Scientist: The target is SDH assembly factor 2 from Panagrolaimomorpha: MIAMQLRGVVNLTTKLAGRTFSAAGTAGRNNIEEQRSRLLYQSKKRGILENDIIIGGFAEKTLPFLNQEQLDAYDRIINGGHMEWDLFYYVSGKKAAPKDLQDCSVFQIMVQYANEKKQ

The starting binder is a nanobody: QVQLQESGGGLVQPGGSLRLSCAASGFTSDLYSMSWVRQAPGEGREWVSGIRLTDDAIDYADSVKGRFTIARDNVKNTLYLLMDSLKSDDTAVYYCAKSIIGFDMSDLSNMSSWGQGTQVTVSS

Folding the sequences together gives this model.
Amino acid sequence: MIAMQLRGVVNLTTKLAGRTFSAAGTAGRNNIEEQRSRLLYQSKKRGILENDIIIGGFAEKTLPFLNQEQLDAYDRIINGGHMEWDLFYYVSGKKAAPKDLQDCSVFQIMVQYANEKKQ
Amino acid sequence: QVQLQESGGGLVQPGGSLRLSCAASGFTSDLYSMSWVRQAPGEGREWVSGIRLTDDAIDYADSVKGRFTIARDNVKNTLYLLMDSLKSDDTAVYYCAKSIIGFDMSDLSNMSSWGQGTQVTVSS
Repeated sequence: MIAMQLRGVVNLTTKLAGRTFSAAGTAGRNNIEEQRSRLLYQSKKRGILENDIIIGGFAEKTLPFLNQEQLDAYDRIINGGHMEWDLFYYVSGKKAAPKDLQDCSVFQIMVQYANEKKQ
Repeated sequence: QVQLQESGGGLVQPGGSLRLSCAASGFTSDLYSMSWVRQAPGEGREWVSGIRLTDDAIDYADSVKGRFTIARDNVKNTLYLLMDSLKSDDTAVYYCAKSIIGFDMSDLSNMSSWGQGTQVTVSS
């Protein structure tokens, strides 16, 4: 019912053109969209400025394109109990990340994003 | 990790055709777009065409639309640029590059893993 009102939210919806907001799959899509919204908020509110910028900026551009498995992986990265400074050092490449992060495709593009923003 | 290598350039007459290839290795996911970019002598780089790997969404620069076709072969991990109706203005070094999914694929500042390039020369 309220889902149609969210589609009136301006240019952000337009910039997410690769996604569909089909009513036919409403239950499953509402859960993933709720997760996406939560993760975007959490990405912008990390608690240190460096991570607010790097992780928040990454999330703003990429979360709309992640499927459920990739969103769950991202959720584990940013909510998996890492100290904020460790996460910063892992993403910025200043400290070797644990093996499971190194092997995660979502983490790999987070590192690439951070490296490109240093320039 | 990601490595891109272009090939297929050459000398061709106006109105001719060429197929460029970009061999790709080191991708571990489809969370990227791939693009063709060209640089004419004495000019800056110009985005030509791109494809988003998650859903195969394709876009072209206006200057090549209708003449160039981007395509990919997932089995061979190869990106192609099929160039028809070539003009002298198409003379350039052609590069392939990648960008992170979600960023504007036509924005050169979002691109990385540039290949060495392949020369295309269109002259009579």

Colleague: All structures and binding outcomes here are computed, and none is measured.

Scientist: Numbering each chain sequentially, the first mutant has asparagine in place of Asp30, glycine in place of Asp56 and serine in place of Asn110. Asp30 grazes target Gln70, Asn110 grazes target Glu116, and Asp56 has no lasting contact. Is an improvement predicted?

Colleague: No, it is roughly equal, so the starting design remains the parent. The contacts stay faint or absent, which probably explains the tolerance.

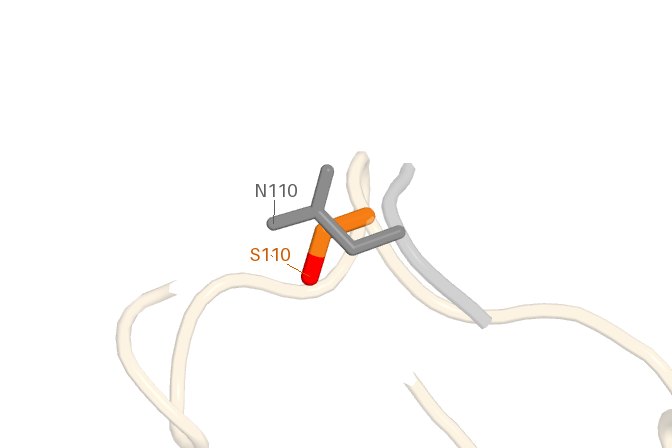
Serine in place of Asn110, with old side chains gray, new ones orange and target residues blue, though none is near enough to appear here. The close-ups each come from a single predicted structure, whose polar contacts are dashed; a bond that most other predictions lack is treated as absent in the text.

Scientist: What about aspartate alone in place of Asn110, beside target Glu116? Worth it?

Colleague: Not for binding; no change is expected. The aspartate only skims Glu116, perhaps too lightly for their like charges to matter.

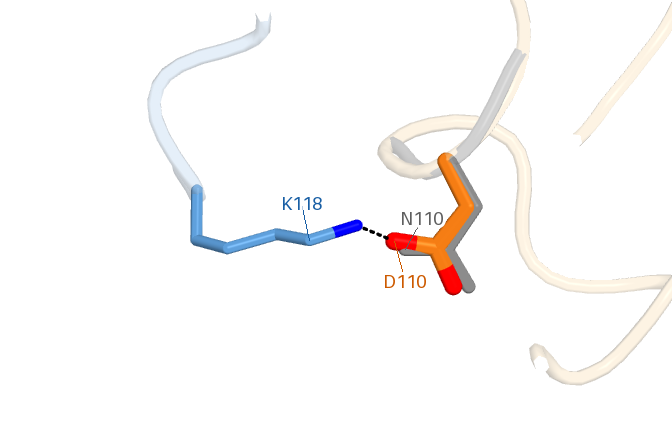
Aspartate in place of Asn110 near target Lys118, with the parent laid onto the new pose.

Scientist: Take lysine in place of Arg52, tyrosine in place of Gly102 and isoleucine in place of Ser112. Arg52 rests on target Phe65, Gly102 brushes target Lys61 and Phe65, and Ser112 hydrogen-bonds to target Gln112. True or false: this mutant binds less tightly.

Colleague: True, far less tightly in the prediction. It has no reliable placement on the target, so no single replacement can be blamed.

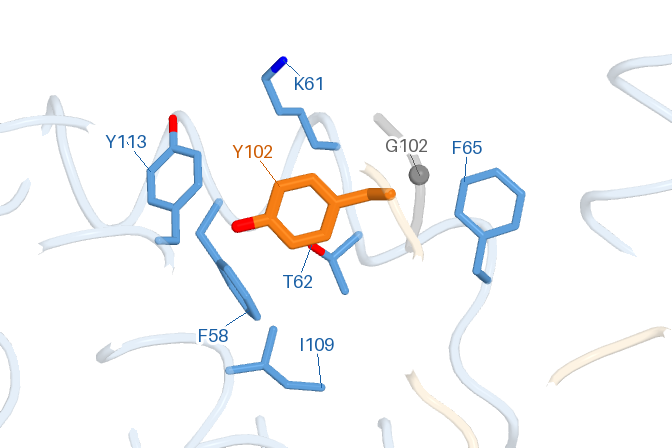
Tyrosine in place of Gly102, among target residues including Lys61, Phe65 and Tyr113.

Scientist: Would tryptophan in place of Tyr32 and asparagine in place of Arg52 mature affinity? The old residues lie against target Ile109 and Phe65, respectively.

Colleague: No, predicted affinity erodes sharply, and the pose is uncertain. Tryptophan may be too bulky, or asparagine too short to reach Phe65.

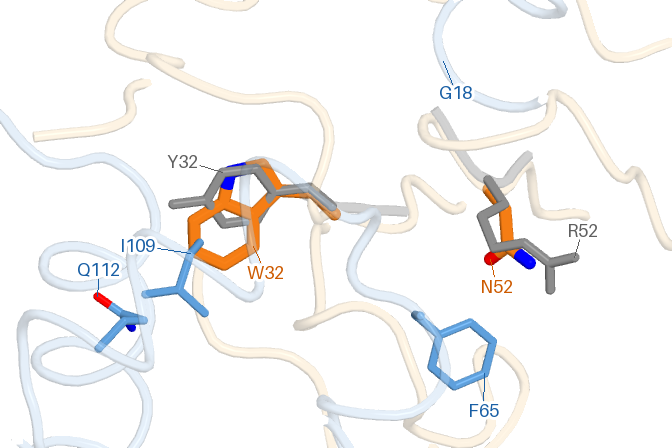
Tryptophan in place of Tyr32 and asparagine in place of Arg52, with target Phe65, Ile109 and Gln112.

Scientist: How does asparagine in place of Gly102, at the edge of target Lys61 and Phe65, stack up against the parent?

Colleague: Far behind on predicted binding, with no dependable pose. The CDR3 loop may need glycine's small size or backbone freedom to sit as it does.

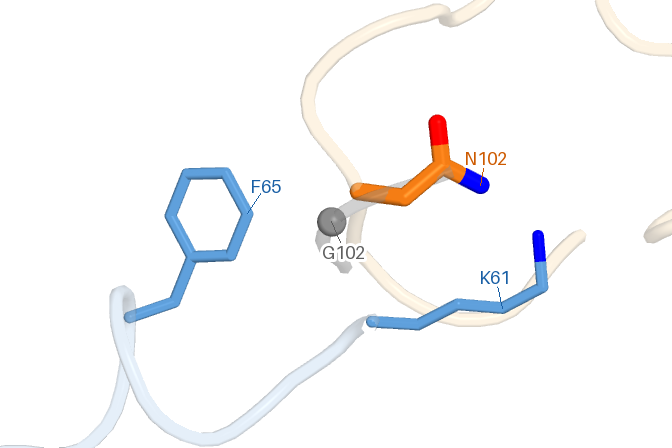
Asparagine in place of Gly102, with target Lys61 and Phe65.

Scientist: Are glutamine in place of Leu31 and arginine in place of Asn110 expected to increase affinity? Leu31 nestles against target Leu66, Gln70 and Ile109, while Asn110 skims target Glu116.

Colleague: No; a large decrease is expected, and the placement is unresolved. Making a hydrophobic contact polar is a plausible cause, though the arginine could contribute.

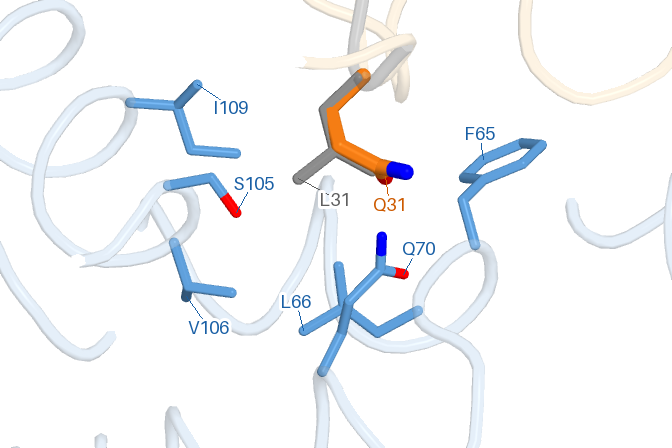
Glutamine in place of Leu31, laid onto the parent's pose, near target Leu66, Gln70 and Ile109.

Scientist: Consider proline in place of Thr54, leucine in place of Ile100 and aspartate in place of Phe103. Thr54 has no stable partner, Ile100 meets target Ile109, Gln112 and Tyr113, and Phe103 meets target Lys61 and Tyr113. Is this predicted to improve on the parent?

Colleague: No, it is a large step backward, without a trustworthy pose. Burying a charge where a ring sat may be costly, but that effect isn't isolated.

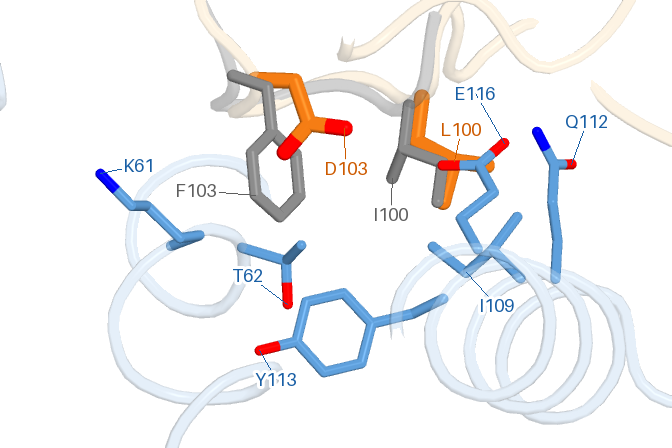
Leucine in place of Ile100 and aspartate in place of Phe103, laid onto the parent's pose, near target Lys61, Ile109 and Tyr113.

Scientist: I'm thinking about phenylalanine in place of Ile101 and serine in place of Gly102. Ile101 presses on target Phe65, which Gly102 brushes. Worth it?

Colleague: Probably not; binding is predicted to fall steeply. No convincing arrangement emerges, and either larger side chain might crowd the loop.

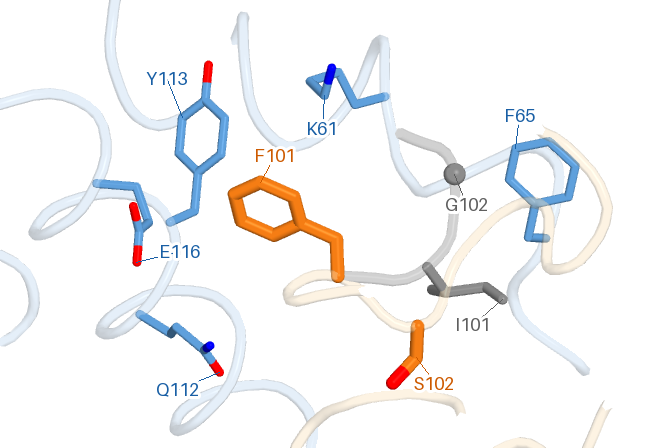
Phenylalanine in place of Ile101 and serine in place of Gly102, near target Lys61, Phe65 and Tyr113.

Scientist: True or false: leucine in place of Phe103, which lies against target Lys61 and Tyr113, weakens binding.

Colleague: False; predicted binding is tighter, and this mutant becomes the parent. Leucine keeps both partners. The smaller hydrophobic group may fit better against the lysine's carbon chain and the tyrosine's ring.

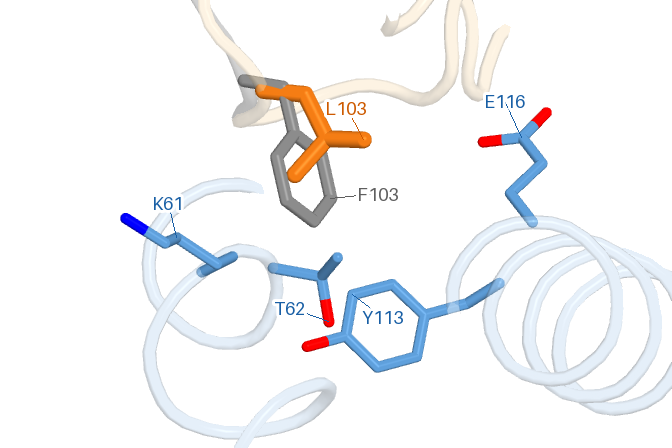
Leucine in place of Phe103, with target Lys61, Thr62, Tyr113 and Glu116.

Scientist: Would leucine in place of Ile100 and aspartate in place of Asn110 count as affinity-maturing? Ile100 sits on target Ile109, Gln112 and Tyr113, and Asn110 grazes target Glu116.

Colleague: No, modelled affinity erodes. Leu100 trades target Ile109 for Glu116. Binder Asp110 and Lys98 gain salt bridges to target Lys117 and Glu116, respectively, and binder Tyr32 hydrogen-bonds to target Gln112. Losing the hydrophobic contact may outweigh those gains.

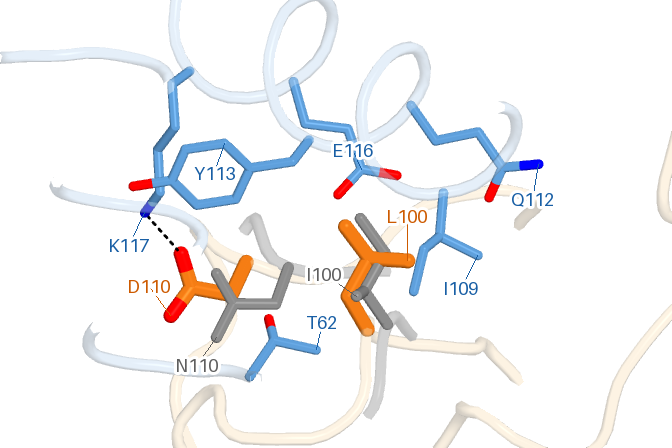
Leucine in place of Ile100 and aspartate in place of Asn110, near target Ile109, Glu116 and Lys117.

Scientist: How does leucine in place of Ser29, which just reaches target Ser105, compare with the parent?

Colleague: Far behind on computed binding, with its placement in doubt. So slight an original contact doesn't explain the loss.

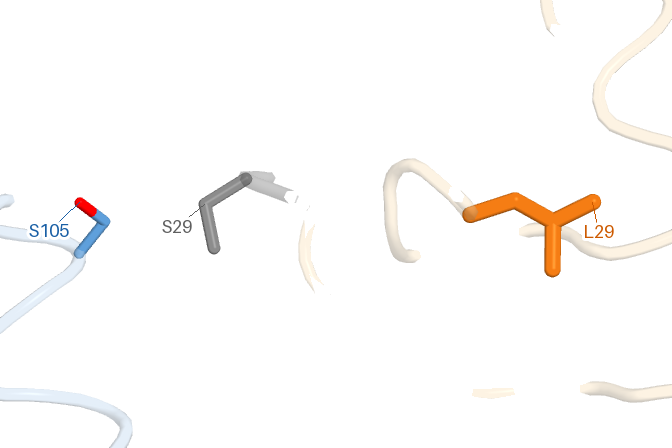
Leucine in place of Ser29, laid onto the parent's pose, beside target Ser105.

Scientist: Should valine in place of Arg52 and lysine in place of Ser112 raise affinity? Arg52 leans on target Phe65, and Ser112 hydrogen-bonds to target Gln112.

Colleague: No; a decrease is expected. The binder shifts, its Lys112 meeting target Glu116 and its Tyr32 engaging target Gln112. Valine loses Phe65, suggesting that reach matters there, though either replacement could be responsible.

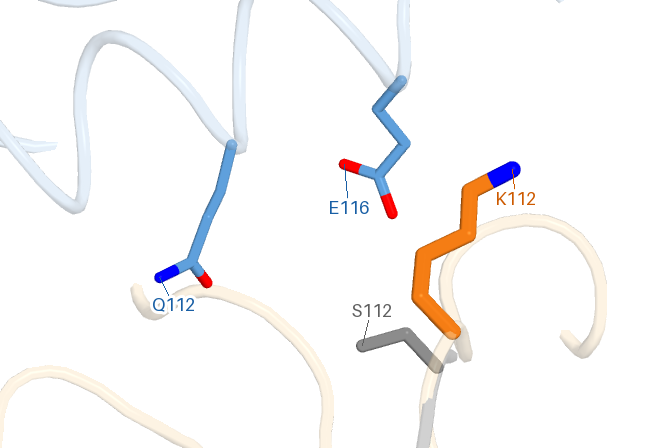
Lysine in place of Ser112, with target Gln112 and Glu116.

Scientist: Is a mutant with isoleucine in place of Leu103 and glutamate in place of Ser112 predicted to be an improvement? Leu103 contacts target Lys61 and Tyr113, and Ser112 bonds to target Gln112.

Colleague: No, it is a long step backward, with no clear pose. Isoleucine's branching might fit poorly, or glutamate might repel target Glu116.

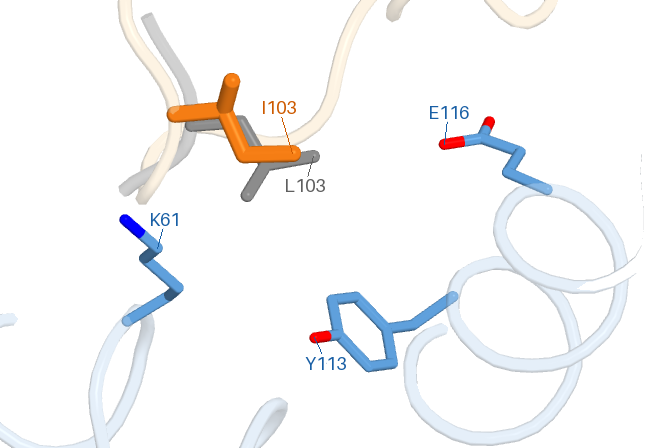
Isoleucine in place of Leu103, laid onto the parent's pose, with target Lys61, Tyr113 and Glu116.

Scientist: How about isoleucine in place of Tyr32 and tyrosine in place of Gly102? Tyr32 covers target Ile109, and Gly102 skims target Lys61 and Phe65. Worthwhile?

Colleague: Probably not; binding is predicted to fall. Tyr102 lodges against target Phe58, Lys61, Tyr113 and Glu116, hydrogen-bonding to Glu116 and the Tyr113 backbone. But the binder shifts, Ile32 disengages, and hydrogen bonds to target Gln108 and Gln112 disappear. The local gains apparently don't repay those losses.

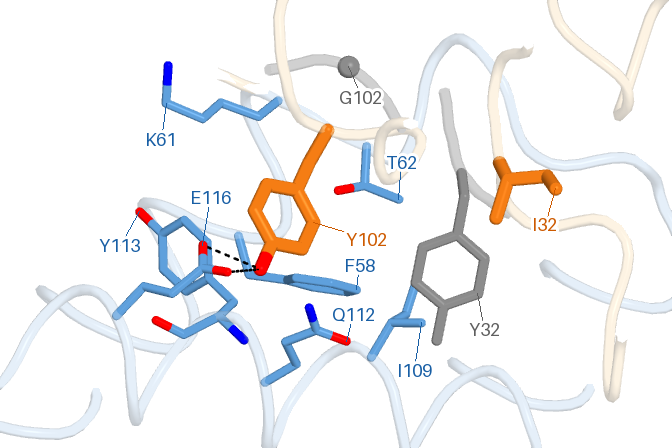
Tyrosine in place of Gly102 and isoleucine in place of Tyr32, near target Phe58, Ile109, Tyr113 and Glu116.

Scientist: Take valine in place of Ile100, aspartate in place of Gly102 and methionine in place of Ser112. Ile100 touches target Ile109, Gln112 and Tyr113, Gly102 grazes target Lys61 and Phe65, and Ser112 bonds to target Gln112. True or false: binding weakens.

Colleague: True, and the predicted loss is large. The pose is unreliable and the cause unclear, though losing Gly102 again is a suspect.

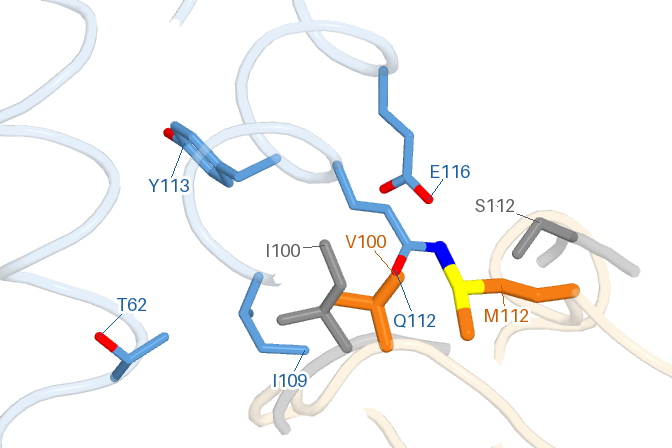
Valine in place of Ile100 and methionine in place of Ser112, near target Ile109, Gln112 and Tyr113.

Scientist: Would threonine in place of Ser99 and leucine in place of Ser112 mature affinity? Ser99 has no regular target contact, while Ser112 hydrogen-bonds to target Gln112.

Colleague: Yes, predicted affinity matures, and both replacements enter the parent. Binder Leu112 and Tyr32 now press against target Gln112, which hydrogen-bonds to Tyr32 instead of binder Lys98 and Ser112. Binder Leu31 lets go of target Leu66. Snugger packing around the glutamine may explain the gain, although Thr99, still without a steady partner, could help shape the loop.

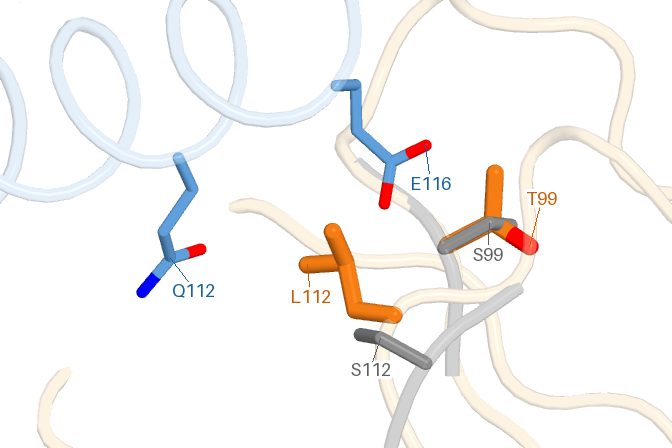
Leucine in place of Ser112 and threonine in place of Ser99, with target Gln112 and Glu116.

Scientist: How does aspartate in place of Asn110, which now lacks a lasting target contact, stack up against this parent?

Colleague: Roughly level in predicted binding, so it isn't kept. It sits near the like charge of target Glu116, and binder Asp30 loses a hydrogen bond to target Gln70, apparently at little net cost.

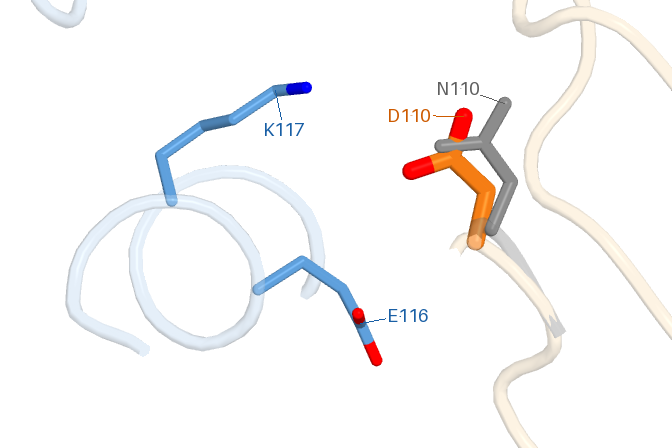
Aspartate in place of Asn110 near target Glu116 and Lys117, with the parent laid onto the new pose.

Scientist: Are leucine in place of Ser29, valine in place of Thr54 and aspartate in place of Asn110 expected to increase affinity? Ser29 brushes target Ser105, Thr54 brushes target Phe65, and Asn110 has no stable partner.

Colleague: Yes, an increase is expected, and all three are kept. Leu29 makes no lasting contact, Val54 still brushes Phe65, and binder Leu31 loses target Val106. Asp110 remains near target Glu116 but forms a salt bridge with target Lys117, possibly offsetting the repulsion. Alone, though, Asp110 is neutral, and Leu29 fares badly in an earlier parent, so the credit belongs to the combination.

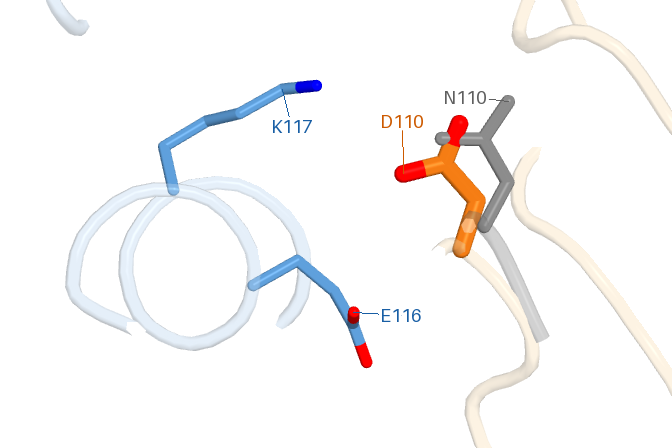
Aspartate in place of Asn110, with target Glu116 and Lys117.

Scientist: Which design is best overall?

Colleague: The one carrying Leu29, Val54, Thr99, Leu103, Asp110 and Leu112. Its interface is confidently modelled, and it is predicted to bind far better than the start: QVQLQESGGGLVQPGGSLRLSCAASGFTLDLYSMSWVRQAPGEGREWVSGIRLVDDAIDYADSVKGRFTIARDNVKNTLYLLMDSLKSDDTAVYYCAKTIIGLDMSDLSDMLSWGQGTQVTVSS

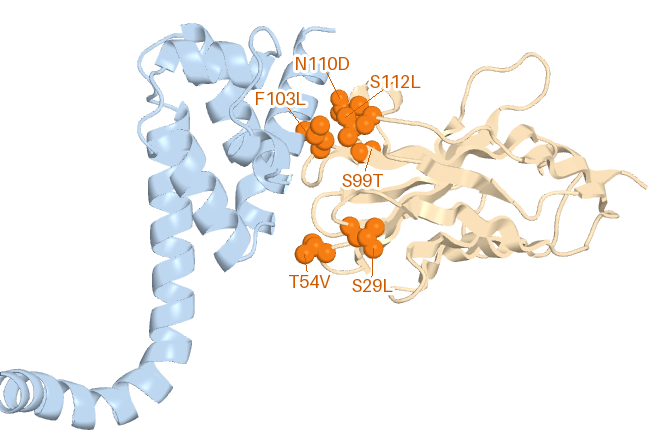
The final complex, with the target pale blue, the binder pale orange and the changed side chains as orange spheres.

Scientist: What does this target want from a binder?

Colleague: The predictions favor closely fitting, mostly hydrophobic side chains against its helices. Binder Leu31, Tyr32 and Ile100 cover target Ile109, while binder Ile101 and the long Arg52 cover target Phe65. Against target Lys61 and Tyr113, leucine at binder position 103 beats phenylalanine. Target Gln112 appears to suit packing from binder Leu112 plus a hydrogen bond from Tyr32. Binder Asp30 and Asp110 add polar links to target Gln70 and Lys117.

The predictions also favor keeping binder Gly102. They discourage polar residues at binder positions 31 and 103, charges at 112, and swaps at 32, 52, 100 or 101, though that evidence comes from combined replacements. Extra salt bridges and hydrogen bonds seem a poor trade for the existing packing.